Researcher: What surface of the target does this antibody Fv cover?

Modeller: It covers a patch of strands and loops on a BIG2 domain-containing protein from an Acidobacteriota bacterium, where leucines, valines and an isoleucine lie beside acidic and polar side chains. All structures and binding outcomes here are computed predictions, not measurements.

Researcher: The target sequence is: MMRRLFLICTLALVMVGCEDGEFTPVDSPNGGGTQEVLLELTSPEPLTAGDPFTVRATVTENGEPVVLVDVDFTAVNGISESRPVIPSVVQTALILGTAETTVSTAVTDRSITVTASSGTASDVKIFTLVAR

The starting antibody is: VH: EVQLLESGGGLVQPGGSLRLSCAASGFTFSRHAMSWVRQAPGKGLEWVSAISRKGDYSYYADSVKGRFTISRDNSKNTLYLQMNSLRAEDTAVYYCAKIQKYGMYWGQGTLVTVSS VL: DIQMTQSPSSLSASVGDRVTITCRASQSIYDYLNWYQQKPGKAPKLLIYAADNLESGVPSRFSGSGSGTDFTLTISSLQPEDFATYYCQQGDSDFTVTFGQGTKVEIK

Predicted complex (target, then binder):
Amino acid sequence: MMRRLFLICTLALVMVGCEDGEFTPVDSPNGGGTQEVLLELTSPEPLTAGDPFTVRATVTENGEPVVLVDVDFTAVNGISESRPVIPSVVQTALILGTAETTVSTAVTDRSITVTASSGTASDVKIFTLVAR
Amino acid sequence: EVQLLESGGGLVQPGGSLRLSCAASGFTFSRHAMSWVRQAPGKGLEWVSAISRKGDYSYYADSVKGRFTISRDNSKNTLYLQMNSLRAEDTAVYYCAKIQKYGMYWGQGTLVTVSS
Amino acid sequence: DIQMTQSPSSLSASVGDRVTITCRASQSIYDYLNWYQQKPGKAPKLLIYAADNLESGVPSRFSGSGSGTDFTLTISSLQPEDFATYYCQQGDSDFTVTFGQGTKVEIK
């Protein structure tokens, strides 16, 4: 039974992905590793246009959490209009390496693209909103 | 093998100052957040402070805010705790801890005694 | 701050017994709870992270369970080397860390 399942299960996929058109930085022998950001929705679906929703970024390096580092969040709608993210910079938690924030939406929005960045690593997710 | 070796403990009078050091080896020190945790004689564990991998962010327990300063020198693989305005309730074994795998790896500790 | 309450404060048990220690958080901490073992004169050692994940090198007789506010450490068959004090620990989003008061496991 897999514990902390997706991180452990995807280790081989991350390593394999480096050779099939996905890149990773070349690491030095004394601890170079790929820093990764995983952006996840934490609000229940469906997401309704005009309602805020919450997301969480997890920052890892070599499969281990990266704690007390900044994560920058941005959000835009389907026509690239900015949406408030409050707070827009969040430090990862001391133990878990997670950062959570709230994204605002307009009643006219149908999708929101959220970007979470830490250092040179990032993740981008598109969230679909249902009409009010 | 991860090793954390605390030093700088000793006897100090109330109101005095002391600087603890923690020498780290067996891992890439500059990639890990670090923490201090203390244990008063015969008592439980109390978290004291934490510092980010680059040293640009520091956090403190309320009981030590304004009196203690955590710092690190990544070129020397060393964590520090500057303790000022010491009080009798600061008497404890002070452990250096590495943040790893959602948990902490601990050194052997150094005793600080604050007494007249 | 989130308060962590362990019970019991101490217990006496024999080799081979099943031992259960509980930890309760004052508010939900999801599964963000760790367990540590501390032997007299030694530093604490991580046993269980994120409620139920066994740290490398920890014997399989140790297990953790729970989520939300109620968590349990179980030792399925107590061994002589398991007599120690056990602590639960949480880290929350406010960048603070809290330990439980500890549970001392003694030989009967």

HC and LC mark its heavy and light chains, and numbering is sequential along each chain, with no antibody scheme. Assume HC I51Y/Q100H is introduced. Is binding predicted to drop?

Modeller: Yes, it is predicted to drop relative to the parent sequence, meaning the best design so far. HC Ile51 in CDR-H2 only grazes target Leu68, while HC Gln100 in CDR-H3 rests against target Glu64. The variant has no reliable pose to show whether either new ring fits, and it is not kept.

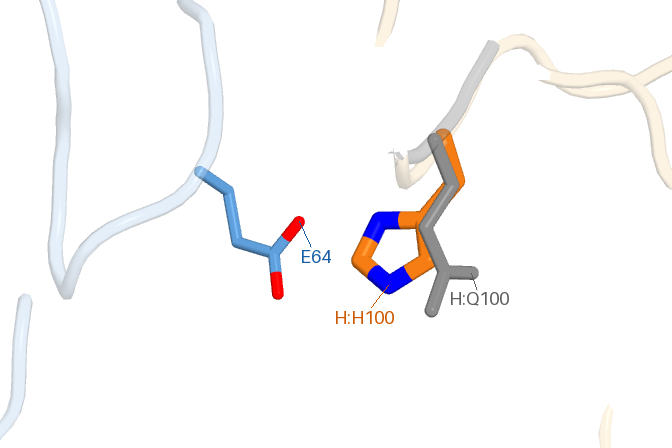
HC Q100H is shown near target Glu64, with the old side chain gray, the new one orange and the target blue. Dashes in these pictures mark polar contacts in a single prediction; the description keeps to bonds found in a majority of the models.

Researcher: Is the HC T28S/Y57L variant a stronger binder than the parent sequence?

Modeller: No, it is predicted to be about equivalent, so the parent sequence stays. Neither residue at HC 28 in CDR-H1 makes steady contact. HC Tyr57 in CDR-H2 lies against target Asp70 and Gln91 and hydrogen-bonds to the aspartate, whereas leucine just brushes target Leu68 and Gln91. That hydrogen bond appears dispensable.

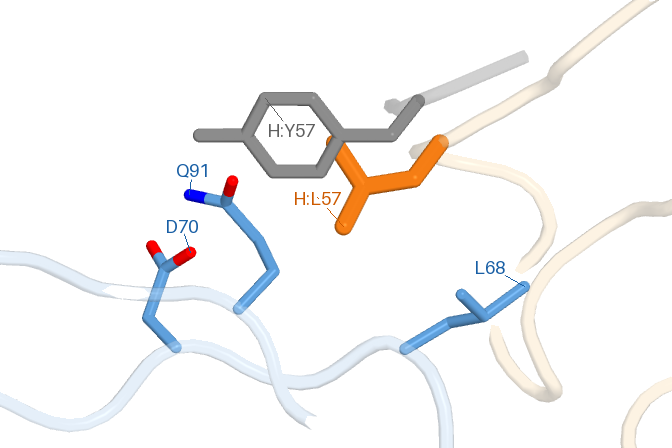
HC Y57L is shown with target Leu68, Asp70 and Gln91.

Researcher: Is HC Q100N/Y102W harmful or helpful to the complex?

Modeller: Harmful, by prediction. In CDR-H3, HC Gln100 meets target Glu64, and HC Tyr102 sits against target Pro65 and Leu96. A shorter amide or a bulkier ring could spoil that fit, but the variant's placement is too uncertain to say which.

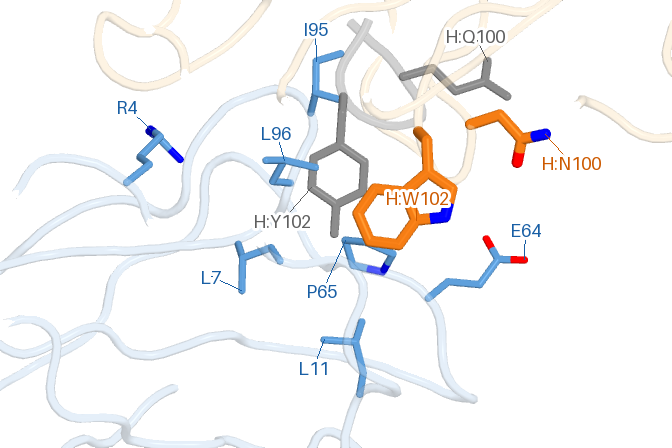
HC Q100N/Y102W is shown with target residues including Glu64, Pro65 and Leu96.

Researcher: Is binding gained or reduced with HC Y59S/LC Y32T?

Modeller: Predicted binding is reduced. HC Tyr59 in CDR-H2 contacts target Leu68 and hydrogen-bonds to target Gln91. LC Tyr32 in CDR-L1 does likewise with target Leu96 and Arg56. No dependable pose emerges, but serine and threonine, despite their hydroxyls, probably lack the reach and surface of the rings.

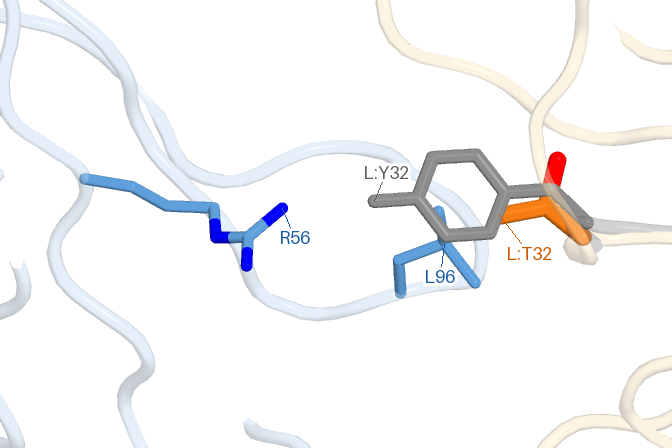
LC Y32T is overlaid on the parent pose beside target Arg56 and Leu96.

Researcher: Does LC Y32F do anything to binding at all?

Modeller: Not really, it is predicted to be neutral and is not kept. Removing the hydroxyl loses the hydrogen bond to target Arg56, and the pose shifts, but the ring still meets target Leu96. This suggests the ring matters more than the hydroxyl.

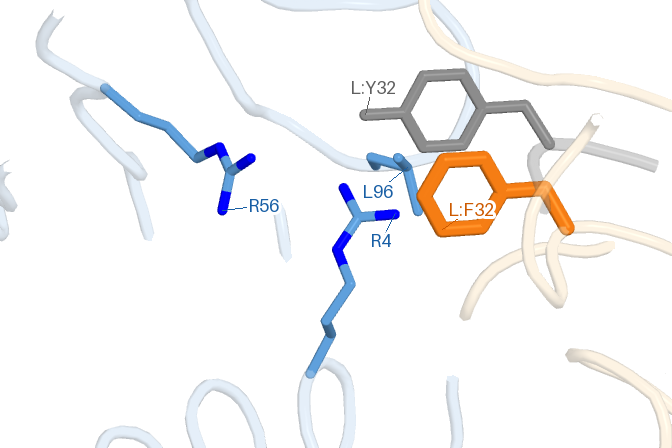
LC Y32F is shown with target Arg4, Arg56 and Leu96.

Researcher: Does HC Y57G/Y59F improve binding, or is it a liability?

Modeller: It is a predicted liability, with no trustworthy pose. Glycine removes the side chain lying against target Asp70 and Gln91, and may loosen CDR-H2. Phenylalanine lacks the hydroxyl that HC Tyr59 offers target Gln91. Either substitution could be responsible.

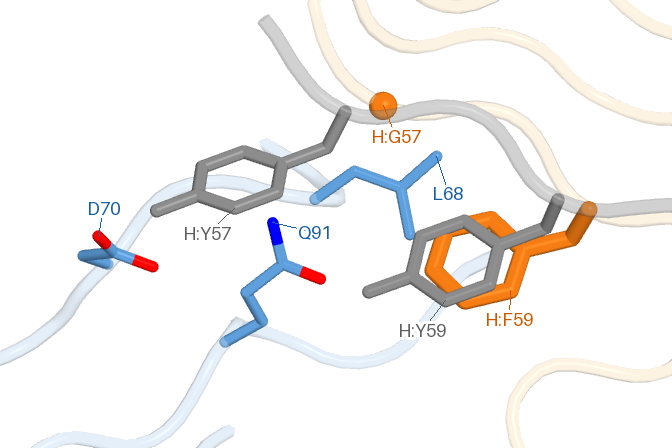
HC Y57G/Y59F is shown with target Leu68, Asp70 and Gln91.

Researcher: Suppose LC Y32D is introduced. Is binding predicted to drop?

Modeller: Yes, a drop is predicted. The ring against target Leu96 is gone, and although aspartate could in principle pair with target Arg56, no settled pose supports that. Since phenylalanine is tolerated, I infer that a small charged group suits this nonpolar contact poorly.

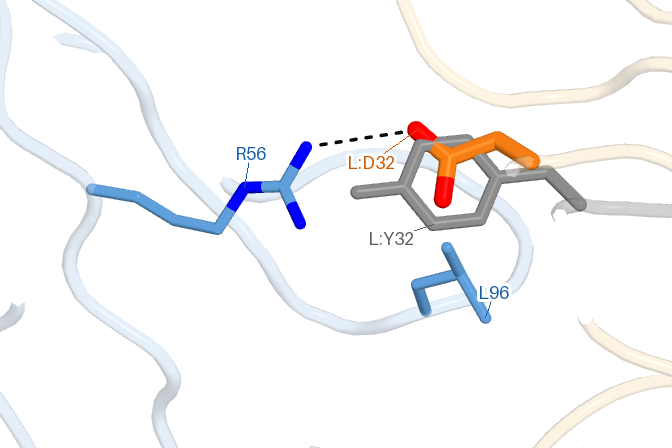
LC Y32D is shown with target Arg56 and Leu96.

Researcher: Does HC I51L/R53F bind more strongly than the parent sequence?

Modeller: No, it is expected to be weaker. HC Ile51 hardly reaches the target, but HC Arg53 in CDR-H2 forms a salt bridge with target Glu61 and leans on target Val66. Phenylalanine cannot pair with an acid, a plausible cause, though the pose is unresolved and neither substitution is isolated.

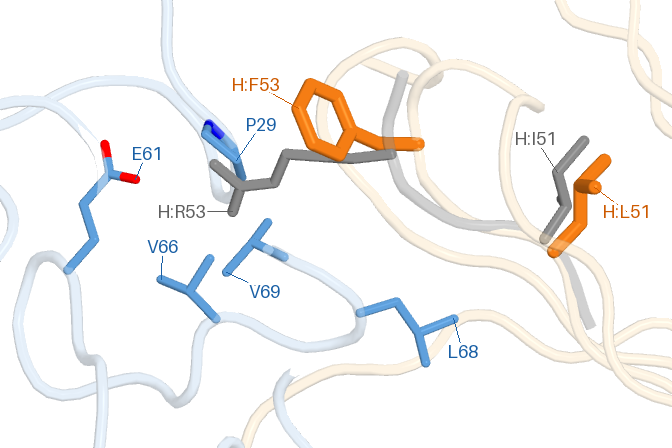
HC I51L/R53F is shown with target residues including Glu61, Val66 and Leu68.

Researcher: Does HC R53F/LC A50E help or harm the complex?

Modeller: It is predicted to harm it. Again the arginine facing target Glu61 is removed, while LC Ala50 in CDR-L2, which has no steady contact, becomes acidic. The new contacts are uncertain, so the glutamate may share the blame.

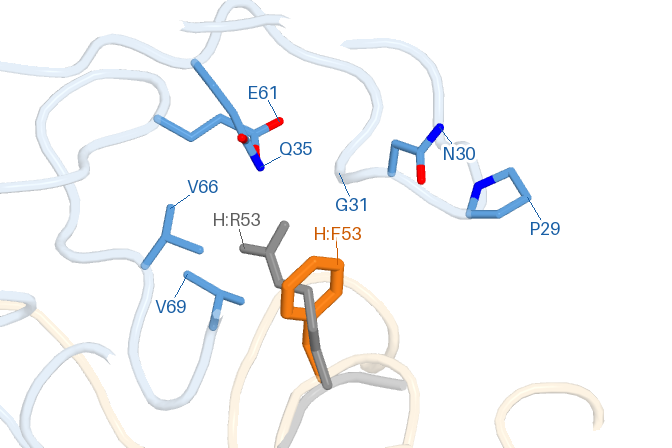
HC R53F is shown with target residues including Glu61 and Val66.

Researcher: With LC D92E, is binding gained or reduced?

Modeller: Neither, predicted binding is about unchanged, and the parent sequence stays. This CDR-L3 residue keeps its charge and trades a glancing contact with target Ala93 for one with target Leu96. HC Arg53 loses contact with target Val66, and HC Ile99 with target Ile95, at no evident net cost.

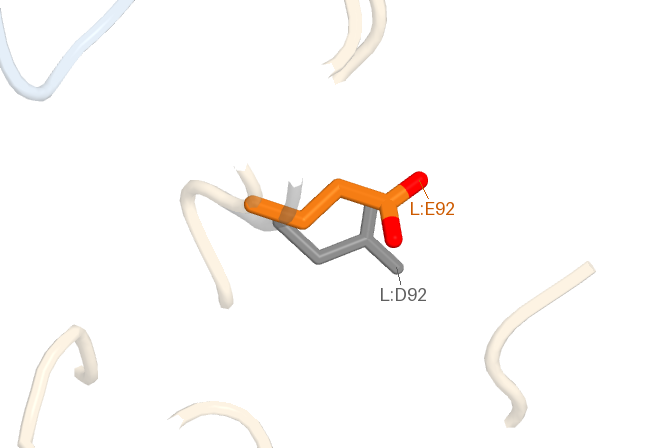
LC D92E is shown with no target residue near enough to draw.

Researcher: Does HC A33V/LC Y32D affect binding at all?

Modeller: Yes, it weakens predicted binding and leaves the pose in doubt. HC Ala33 in CDR-H1 only skims target Val67 and Leu68. Replacing the LC Tyr32 ring beside target Leu96 with aspartate is already unfavorable alone, so this says little about valine.

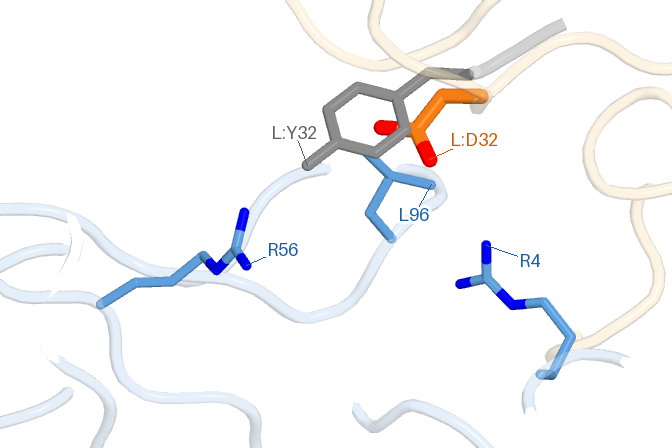
LC Y32D is overlaid on the parent pose with target Arg4, Arg56 and Leu96.

Researcher: Is HC Y59W/K101D an improvement or a liability?

Modeller: A liability, as computed. Tryptophan drops the hydroxyl that bonds to target Gln91 and adds bulk near target Leu68. HC Lys101 in CDR-H3 lies against target Glu64, so aspartate could bring like charges together. Without a credible pose, both explanations remain inferences.

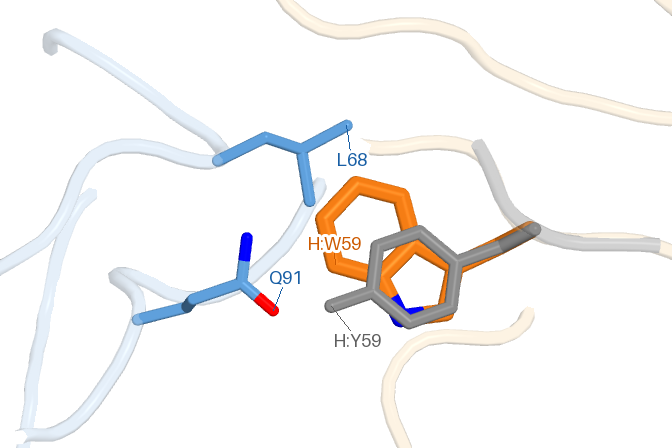
HC Y59W is overlaid on the parent pose with target Leu68 and Gln91.

Researcher: Assume LC D94Q is introduced. Is binding predicted to drop?

Modeller: No, it is predicted to rise, and this variant becomes the parent sequence. LC Asp94 in CDR-L3 has no steady contact. Glutamine hydrogen-bonds to the backbone of target Gln91, and its own backbone bonds to that of target Leu94. The longer, neutral amide can donate hydrogen bonds, which probably explains the gain, even as HC Ile99 loses contact with target Val67 and Ile95.

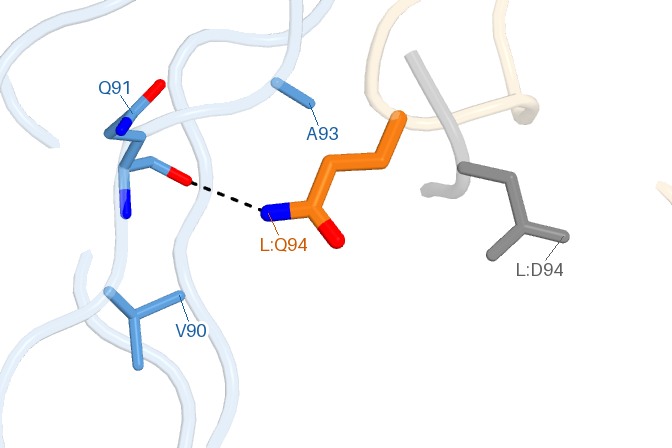
LC D94Q is shown with target Val90, Gln91 and Ala93.

Researcher: Is HC R53Y/Y102L a stronger binder than this parent sequence?

Modeller: No, it is predicted to be far weaker. Tyrosine cannot replace the salt bridge from HC Arg53 to target Glu61, and leucine removes the ring beside target Pro65 and Leu96. The variant cannot be placed reliably, and the share of each substitution is unknown.

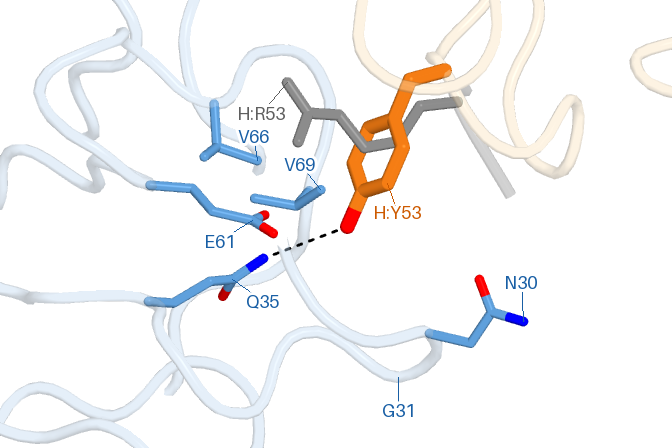
HC R53Y is shown with target residues including Glu61 and Val66.

Researcher: Is LC D92A/F95Y harmful or helpful?

Modeller: Helpful, by a large predicted margin, and both substitutions enter the parent sequence. In CDR-L3, LC Tyr95 keeps the ring contacts with target Leu68 and Gln91 and adds a hydrogen bond to the latter's backbone. LC Gln94 gains one to the backbone of target Thr98. LC 92 grazes target Leu96 before and after. The new hydroxyl is a plausible contributor, but so is removing a charge near a leucine.

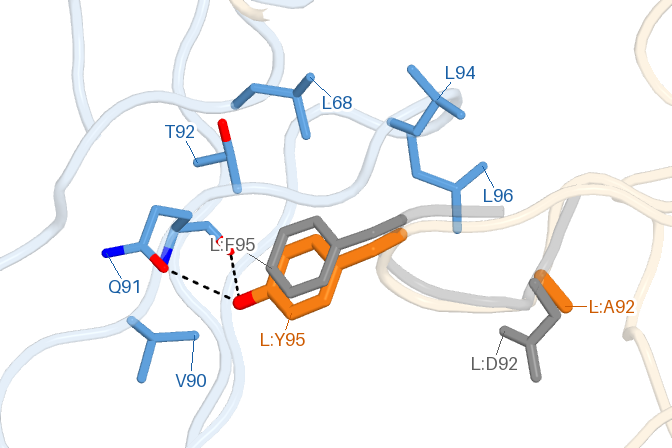
LC D92A/F95Y is shown with target residues including Leu68, Gln91 and Leu96.

Researcher: Is binding gained or reduced with HC H32R/LC T96S?

Modeller: Predicted binding is gained, and both are carried forward. HC His32 in CDR-H1 has no stable partner, whereas arginine forms a salt bridge with target Glu64. Neighboring HC Arg31 also regains its starting salt bridge with target Glu61. LC 96 in CDR-L3 only brushes target Leu94 either way. Charge pairing seems the likelier cause, though it is not isolated.

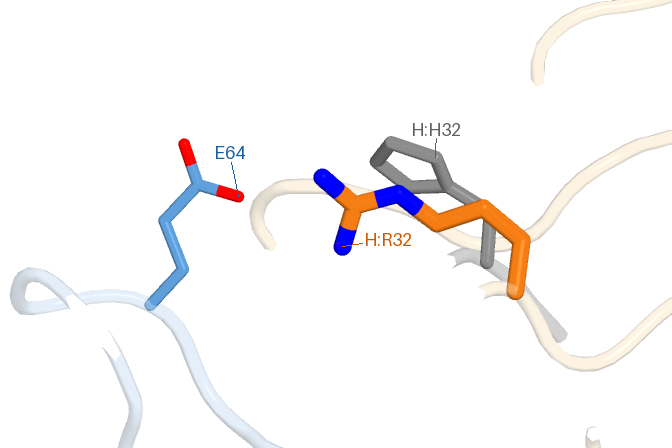
HC H32R is shown with target Glu64.

Researcher: Does LC Y32D/S93G do anything to binding?

Modeller: Yes, it is predicted to weaken it, so the parent sequence stays. Aspartate still contacts target Leu96, glycine in CDR-L3 keeps serine's light touch on target Ala93 and adds one on target Leu94, and HC Ile99 regains target Ile95. These contacts do not explain the decline, though it matches the earlier LC Y32D variants.

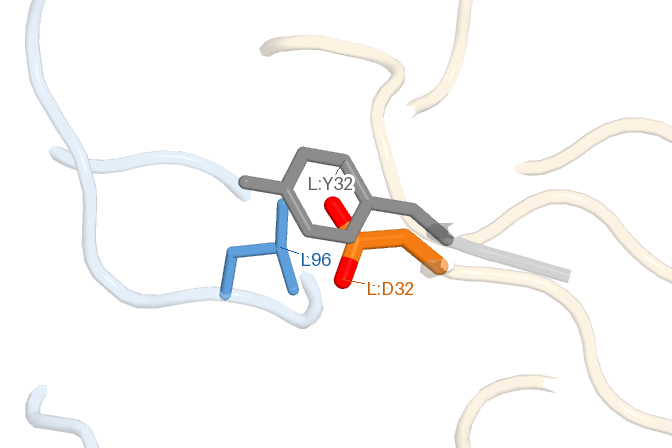
LC Y32D is shown beside target Leu96, with the old binder overlaid on the new pose.

Researcher: Which design is best overall?

Modeller: The one carrying HC H32R and LC D92A/D94Q/F95Y/T96S. It is predicted to bind far better than the start, with moderate confidence in its modelled interface.

Its sequence is: VH: EVQLLESGGGLVQPGGSLRLSCAASGFTFSRRAMSWVRQAPGKGLEWVSAISRKGDYSYYADSVKGRFTISRDNSKNTLYLQMNSLRAEDTAVYYCAKIQKYGMYWGQGTLVTVSS VL: DIQMTQSPSSLSASVGDRVTITCRASQSIYDYLNWYQQKPGKAPKLLIYAADNLESGVPSRFSGSGSGTDFTLTISSLQPEDFATYYCQQGASQYSVTFGQGTKVEIK

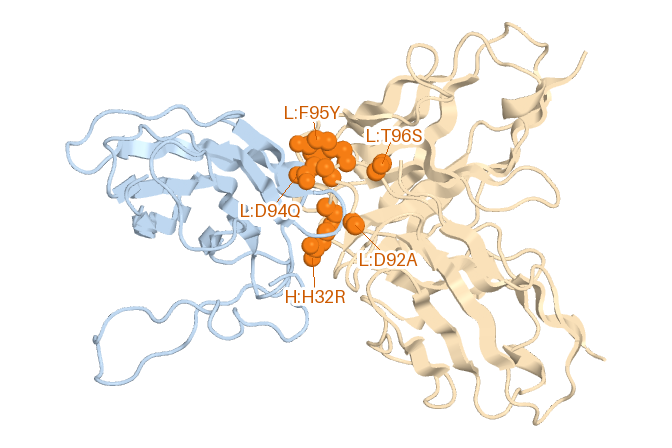
The final complex is shown with the target pale blue, the binder pale orange and the changed side chains as orange spheres.

Researcher: What does this target want from a binder?

Modeller: The predictions favor positive side chains facing its acidic loop, with HC Arg31 and Arg53 at target Glu61, and HC Arg32 and Lys101 at target Glu64. In CDR-L3 they favor neutral hydrogen-bond donors that reach the target backbone around Gln91. LC Gln94 helps by itself, and LC Tyr95 is favored together with LC Ala92.

Nonpolar contact carries much of the rest. HC Trp47, Ala50 and Ile99 meet target Leu94, although no variant tests them. The rings of HC Tyr59 and LC Tyr95 cover target Leu68, and those of HC Tyr102 and LC Tyr32 cover target Leu96. The LC Tyr32 hydroxyl and the HC Tyr57 ring look less essential.

The clearest thing to avoid is aspartate at LC 32. The predictions also disfavor every variant replacing HC Arg53, Tyr59, Gln100, Lys101 or Tyr102, though each of those carries a second substitution.